Side-chain swaps in a minibinder against an FxLYD domain-containing protein

The target, an FxLYD domain-containing protein from Lentilactobacillus parafarraginis (possibly a single domain of it): MKTIRFKQTKNDYGYKTYSANVKNTTDFSFKSFSVNVKLLNANKTVIDTQPIFINDWDKGQTNRFEFTTNKRFSNYNIVKDLVD

The starting design, a 94-residue minibinder: EEIIKKIFHINAMYFYDKNKDTYEIRANVIIIIKFKGGEIKAFRLRLRVSSKKPLSRKERLRLLKEAIKKAKEKDPELSILDVDEIAERIVEAL

The two are predicted to dock like this:
């Protein structure tokens, strides 16, 4: 999994949305694709896990990956969950 | 207590699970409500729906409404949430 770089795109009363535009550079089109974003504090402890669900991600297509949280985090890891 | 604003963050997926031989809906929903008096309340729903058969749009809607109703039964703080509104928004995200 390539590193996805999220940027904060919204703040709704402390609930911040983090977004990235990710191109499908694989040879496959996916009906369903999901990852888990593990949010880490300064001690590298996982403090939350946020799923990202992507529908109909065709080869070469760019889709928006995003999640929303009110938790303060220092870093994140992205783990592939489901591919169809 | 009068609601002056609702914000929905919906992330949802419909897929076939080969290991279970089931069709699944998973939804992660955050709802932020601002009240006239300035109070802010936020609600999180993580919903799962399973079926042995493929689901039409109407069936997805029906099953999602059922799942939201069950979540509301378990948590009185969710009483303010509109079942039909949430289910429709999830189906639109699928």
């Amino acid at each position: 999994m390539k590193t996805i770089r999220f940027k904060q795109t919204k703040n709704d009363y402390g609930y911040k949305t983090y977004s990235a535009n990710v191109k499908n550079t694989t040879d496959f089109s996916f009906k369903s694709f999901s990852v888990n974003v593990k949010l880490l504090n300064a001690n590298k402890t996982v403090i939350d896990t946020q799923p990202i669900f992507i529908n109909d991600w065709d080869k070469g297509q760019t889709n928006r990956f995003e999640f929303t949280t009110n938790k303060r985090f220092s870093n994140y890891n992205i783990v592939k969950d489901l591919v169809d | 207590e009068e609601i002056i604003k609702k914000i929905f963050h919906i992330n949802a997926m419909y897929f076939y699970d080969k290991n279970k031989d089931t069709y699944e809906i998973r939804a992660n929903v955050i709802i932020i409500i601002k009240f006239k008096g300035g109070e802010i309340k936020a609600f999180r729903l993580r919903l799962r729906v399973s079926s042995k058969k493929p689901l039409s749009r109407k069936e997805r809607l029906r099953l999602l409404k059922e799942a939201i109703k069950k979540a509301k039964e378990k948590d009185p703080e969710l009483s303010i949430l509109d079942v039909d509104e949430i289910a429709e928004r999830i189906v639109e995200a699928l």

The site lay mostly along the target's strands. It offered backbone hydrogen-bonding groups at Ser32, Phe53 and Asn55, nonpolar surface at Tyr15, Phe53, Leu82 and the loop residue Tyr13, and acidic groups at Asp12, Asp48, Asp81 and Asp84. The binder faced it mainly with three strands of its own. All structures here, and every gain or loss in binding, came from computation and were never checked by experiment.

The first step, I40V, left predicted affinity about where it was. Ile40, on the binder's third strand, rested against the target's Tyr13, and valine did the same with one carbon fewer. The swap was not kept, and the starting sequence remained the best design so far.

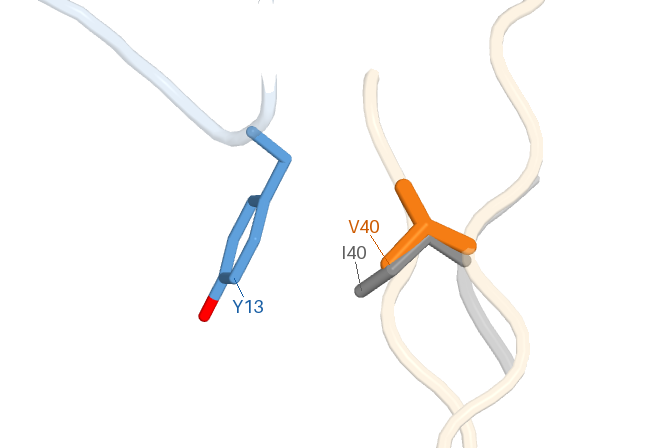
The I40V swap beside the target's Tyr13, with the old side chain in gray, the new one in orange and the target in blue. In every panel, a dashed line is a polar contact in that particular model; the description keeps to bonds found in a majority of the models.

In step 2, R46K came out level in the prediction. Arg46, on the binder's third strand, had hydrogen-bonded to the backbone of the target's Thr49, which the shorter lysine only grazed. A backbone hydrogen bond between the binder's Ala93 and the target's Asn55 also disappeared. Neither bond seemed essential, but with nothing gained, arginine stayed.

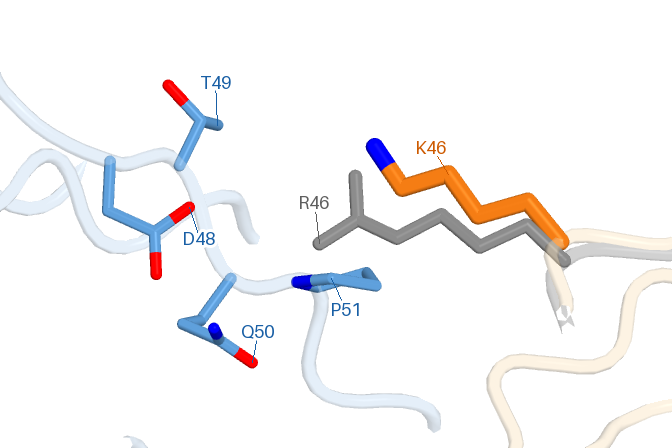
R46K with the target's Asp48, Thr49, Gln50 and Pro51.

Step 3 tried I33V, and the predicted effect was neutral. This position on the binder's second strand made no lasting contact with the target as either isoleucine or valine. The swap was set aside.

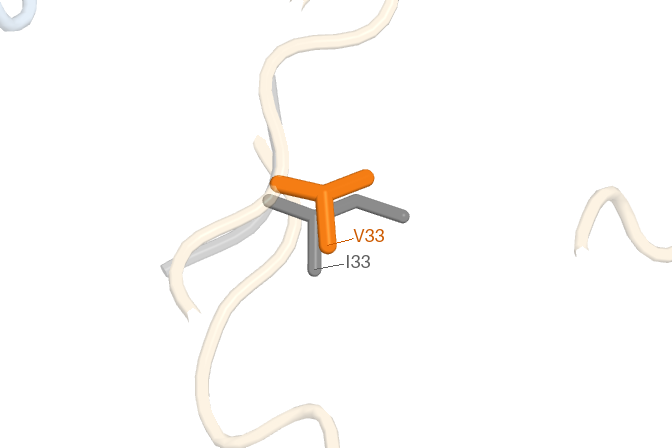
I33V, with no target residue near enough to be drawn.

N11D, in step 4, was expected to make little difference to affinity. Asn11, on the binder's first strand, had touched the target's Ile52 and Phe53 and hydrogen-bonded to the Phe53 backbone. Aspartate, similar in shape but charged, preserved the interactions with Phe53, while the Ile52 contact and the bond from the binder's Ala93 were lost. The swap was not adopted.

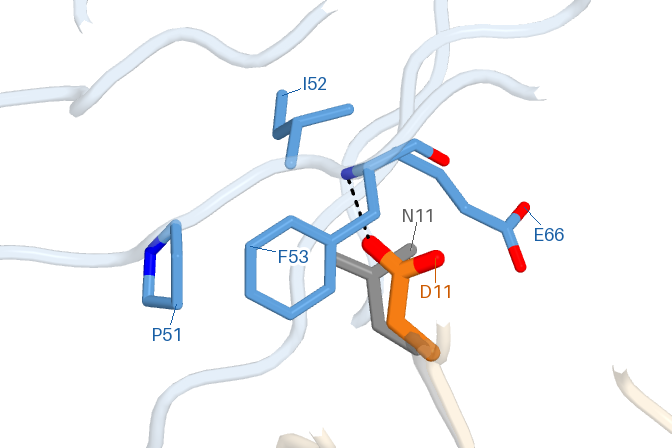
N11D among the target's Pro51, Ile52, Phe53 and Glu66.

With A42V in step 5, predicted affinity was essentially unchanged. Ala42, on the binder's third strand, lay against the target's Tyr15, as did valine. There appeared to be room for a branched side chain but no reward for it, so alanine remained.

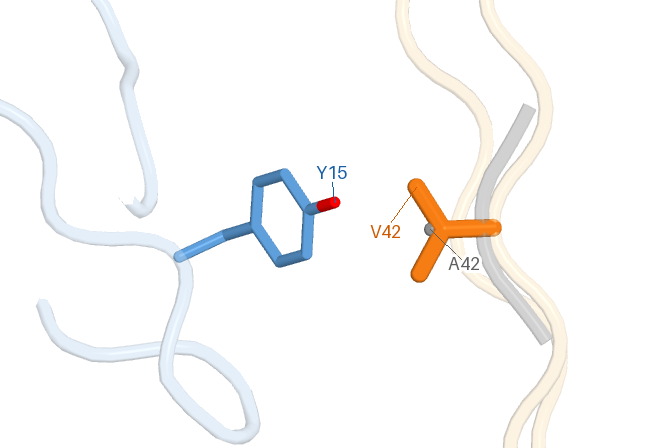
A42V next to the target's Tyr15.

Step 6 combined I30F, A42T and R44Y, and the result was expected to be a weaker binder. On the binder's second strand, Phe30 kept isoleucine's contact with the target's Thr68 and also reached Gln50. On the third, Thr42 added a hydrogen bond to the target's Tyr15, while Tyr44 skimmed the target's Gln50 and Pro51 much as arginine had skimmed Asp48 and Gln50.

Elsewhere, the binder's Arg46 and Ala93 lost their hydrogen bonds to the target. The same losses had been tolerated in step 2, so the contacts did not readily explain the decline, and no single swap could be blamed. All three were discarded.

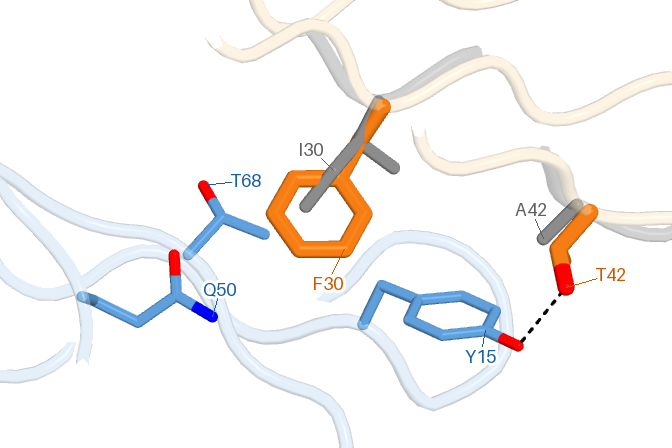
I30F and A42T with the target's Tyr15, Gln50 and Thr68.

Step 7, R26F, came out neither ahead nor behind in the prediction. Arg26, on the binder's second strand, had leaned on the target's Phe53. Phenylalanine touched both Phe53 and Leu82, and the bond from the binder's Ala93 dropped out. The added nonpolar contact brought no evident benefit, and arginine was retained.

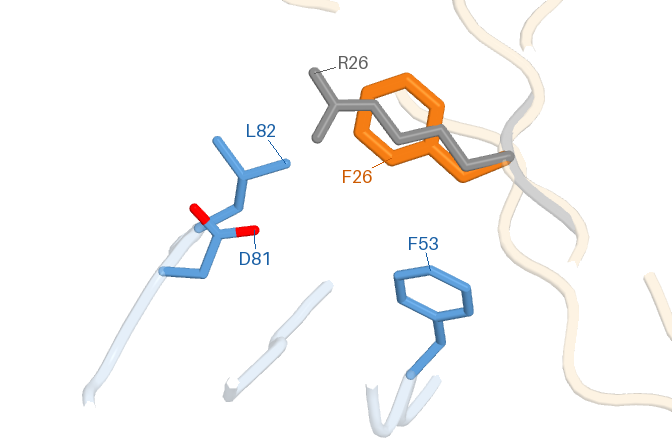
R26F near the target's Phe53, Asp81 and Leu82.

Step 8 brought together I7H, M13E and A42I, and predicted affinity was far lower. On the binder's first strand, Ile7 had contacted the target's Asp12 and Tyr13, and Met13 had nestled among the target's Ser32, Ser34, Phe53 and Leu82. The binder's Ala42 had met the target's Tyr15. The altered binder could not be placed reliably, so there were no new contacts to read. Putting a charged glutamate into methionine's partly nonpolar setting was a plausible cause, but either companion swap could have contributed. None was carried forward.

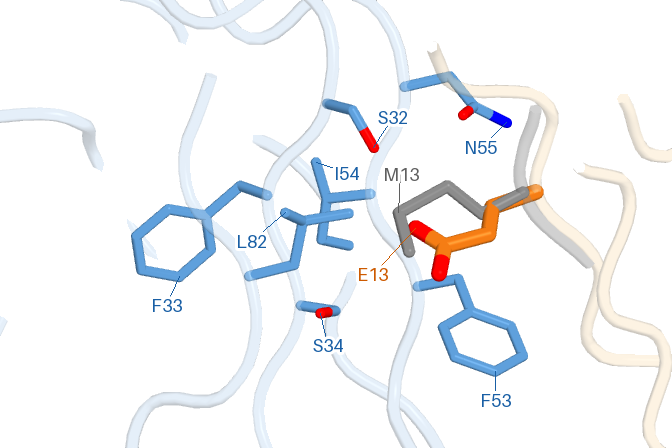
M13E with nearby target residues, including Ser32, Ser34, Phe53 and Leu82.

In step 9, I32V had no appreciable predicted effect. Ile32, on the binder's second strand, had sat against the target's Tyr15. Valine touched both Tyr15 and Tyr13, and the binder's Lys5 also came to meet Tyr13. A smaller nonpolar residue apparently served about as well, and the swap was not kept.

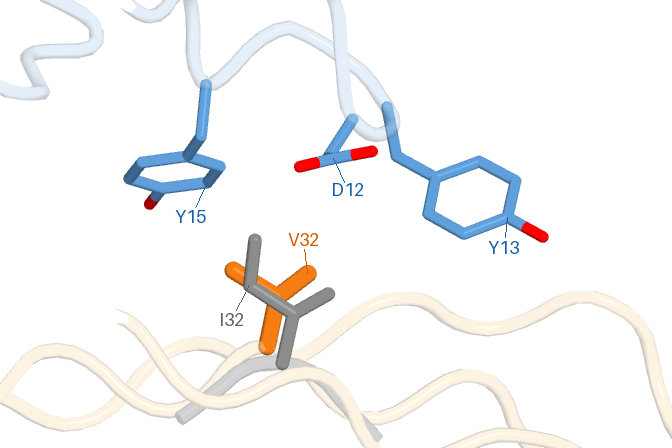
I32V alongside the target's Asp12, Tyr13 and Tyr15.

I7Q, in step 10, was expected to reduce affinity. The binder's Ile7 had lain against the target's Asp12 and Tyr13. Glutamine stayed in touch with Asp12 and gained a hydrogen bond to it, but lost Tyr13. Nonpolar contact with the ring was probably worth more than the new bond, since polar groups must give up water to pair with each other. Isoleucine stayed.

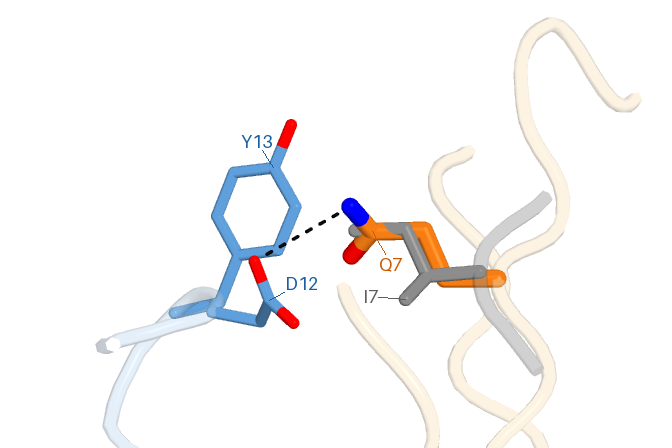
I7Q beside the target's Asp12 and Tyr13.

Step 11 tried H9A, and predicted affinity held steady. His9, on the binder's first strand, had hydrogen-bonded to the target's Asp12 and touched Thr68, whereas alanine kept only the Thr68 contact. The binder's Asn11 left the target's Ile52 and bonded to the backbone of Glu66, and the binder's Ala93 lost its bond. The histidine's hydrogen bond was perhaps dispensable, or perhaps offset by the new one. The swap was set aside.

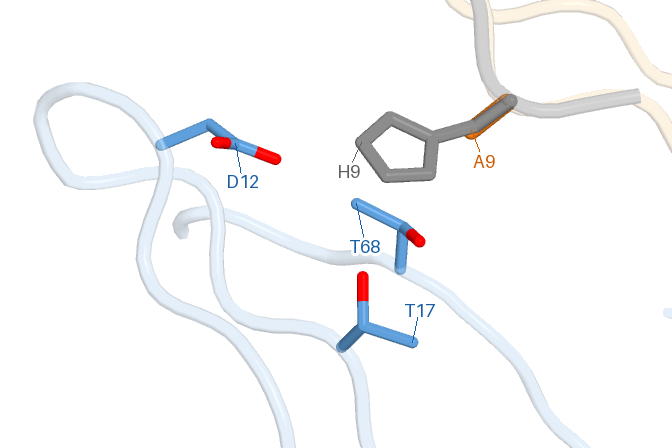
H9A with the target's Asp12, Thr17 and Thr68.

In step 12, Y14T came out ahead in the prediction. Tyr14, on the binder's first strand, had made a backbone hydrogen bond to the target's Ser32. Threonine kept it and added one to the target's Asn55, while the binder's Ala93 lost its own bond to Asn55 and the binder's Met13 moved off Ser32. Threonine branches close to the backbone and favors strand geometry, so it may have helped this strand line up with the target. This became the best design so far.

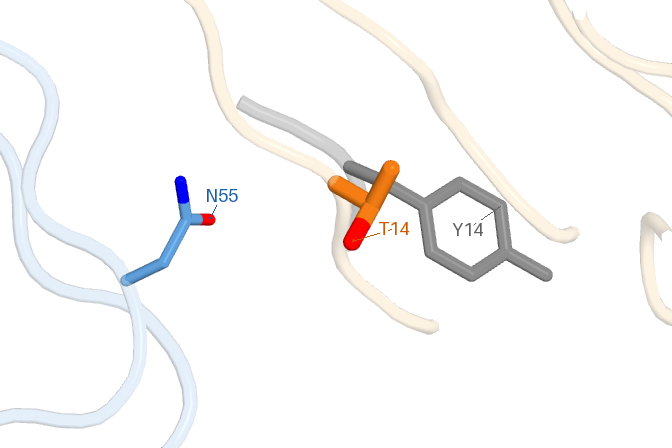
Y14T next to the target's Asn55.

Step 13 added N11S to that design, and the predicted effect was positive. Serine kept the hydrogen bond to the backbone of the target's Phe53 but gave up asparagine's packing against Ile52 and Phe53. A salt bridge between the binder's Arg26 and the target's Asp81, present in the Y14T design, also vanished. These contacts did not explain the gain. Since the similarly sized asparagine and aspartate had fared alike, one possibility was that a smaller residue made the same bond with less crowding. The best design so far now carried Y14T and N11S.

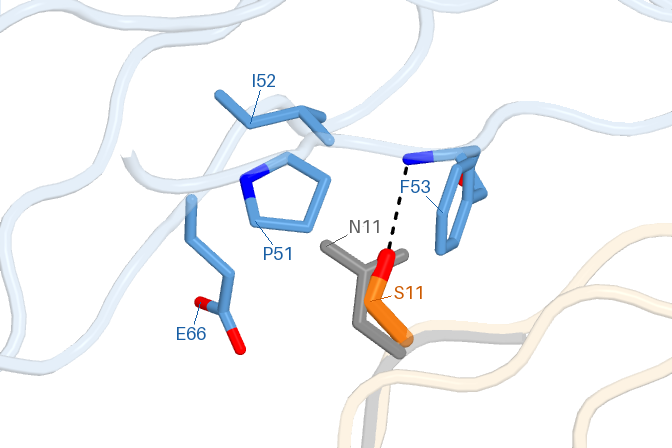
N11S among the target's Pro51, Ile52, Phe53 and Glu66.

R89H, in step 14, was expected to bind about as well as the best design so far. The position lay in the binder's second helix, where neither arginine nor histidine engaged the target consistently. The swap was not adopted.

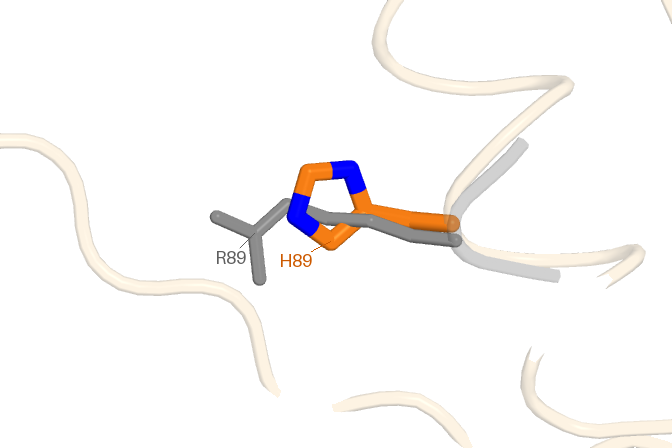
R89H, with no target residue close enough to appear.

Step 15 combined F15W, A27R and I32L, and came out behind in the prediction. Phe15, on the binder's first strand, had touched the target's Leu82, and the larger tryptophan spread onto Ser32, Val83 and Asp84 as well. On the binder's second strand, Arg27 hardly reached the target's Phe53, like alanine before it, and Leu32 kept the contact with the target's Tyr15 while adding Asp12.

The binder's Arg26, Asn28 and Ile30 gained contacts with the target's Leu82, Gln50 and Tyr15, respectively. However, the binder's Thr14 lost its backbone bond to the target's Asn55, and its Arg46 lost the bond to Thr49. Disturbed strand pairing may have outweighed the wider contact, though the responsible swap could not be identified. All three were dropped.

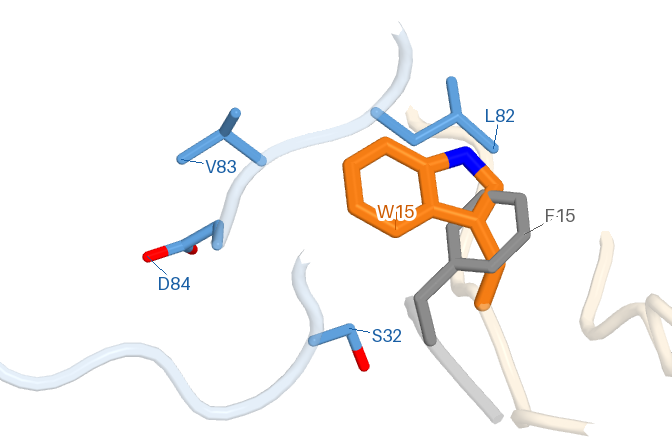
F15W with the target's Ser32, Leu82, Val83 and Asp84.

Step 16 combined F15R, A42G and R44Q, and was expected to enhance affinity. The binder's Arg15 kept phenylalanine's contact with the target's Leu82 and added a salt bridge to Asp84, a setting suited to arginine's nonpolar stem and charged tip. The binder's Gly42 retained little of alanine's contact with the target's Tyr15. Its Arg44, which in the best design so far formed a salt bridge with the target's Asp48, gave way to a glutamine that hydrogen-bonded to Gln50.

Nearby, the binder's Arg26 regained its salt bridge with the target's Asp81 and touched Leu82, and the binder's Asn28 also bonded to the target's Gln50. Better charge pairing around Leu82 and new bonds to Gln50 were plausible reasons for the gain, but none of these swaps was tested alone. All three were kept.

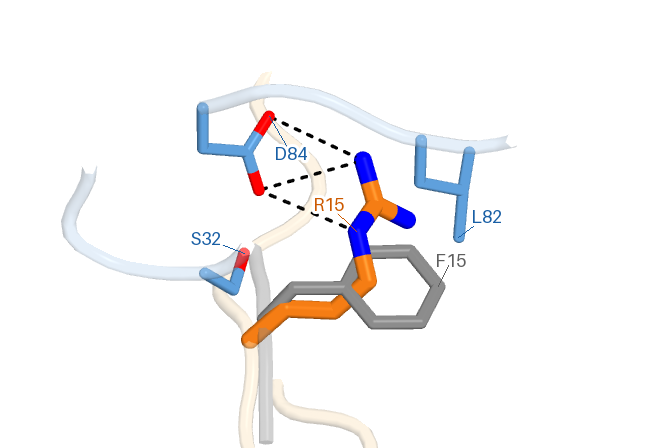
F15R with the target's Ser32, Leu82 and Asp84.

The best design overall carried N11S, Y14T, F15R, A42G and R44Q. Its interface was modelled with confidence, and it was expected to be a far stronger binder than the starting design.

Its sequence: EEIIKKIFHISAMTRYDKNKDTYEIRANVIIIIKFKGGEIKGFQLRLRVSSKKPLSRKERLRLLKEAIKKAKEKDPELSILDVDEIAERIVEAL

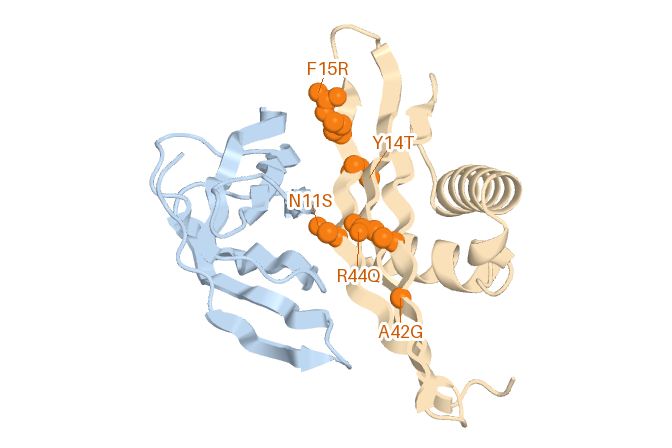
The whole final complex, with the target in pale blue, the binder in pale orange and the side chains that differ from the start as orange spheres.

For this target, the predictions favored a binder whose first strand carried much of the interface, hydrogen-bonding to the target's Phe53 and Asn55 through binder positions 11, 12 and 14. A small serine suited position 11, and a strand-forming threonine suited position 14. They also favored a nonpolar isoleucine at binder position 7, against the target's Tyr13, and the best design kept methionine at 13, against the target's Phe53. As a group, they favored arginine at binder position 15, glycine at 42 and glutamine at 44, which left the binder's Arg15 and Arg26 paired with the target's Asp84 and Asp81. Nonpolar residues at binder positions 30, 32 and 40 covered the target's Tyr13 and Tyr15, with valine doing about as well as isoleucine at 32 or 40.

The predictions argued against trading the nonpolar contact at binder position 7 for a hydrogen bond. Less certainly, because these swaps came only in groups, they argued against an acidic residue at 13, arginine at 27, and bulkier aromatic side chains at 15, 30 and 44. They tended to favor chemistry matched to the local surface over simply touching more of the target.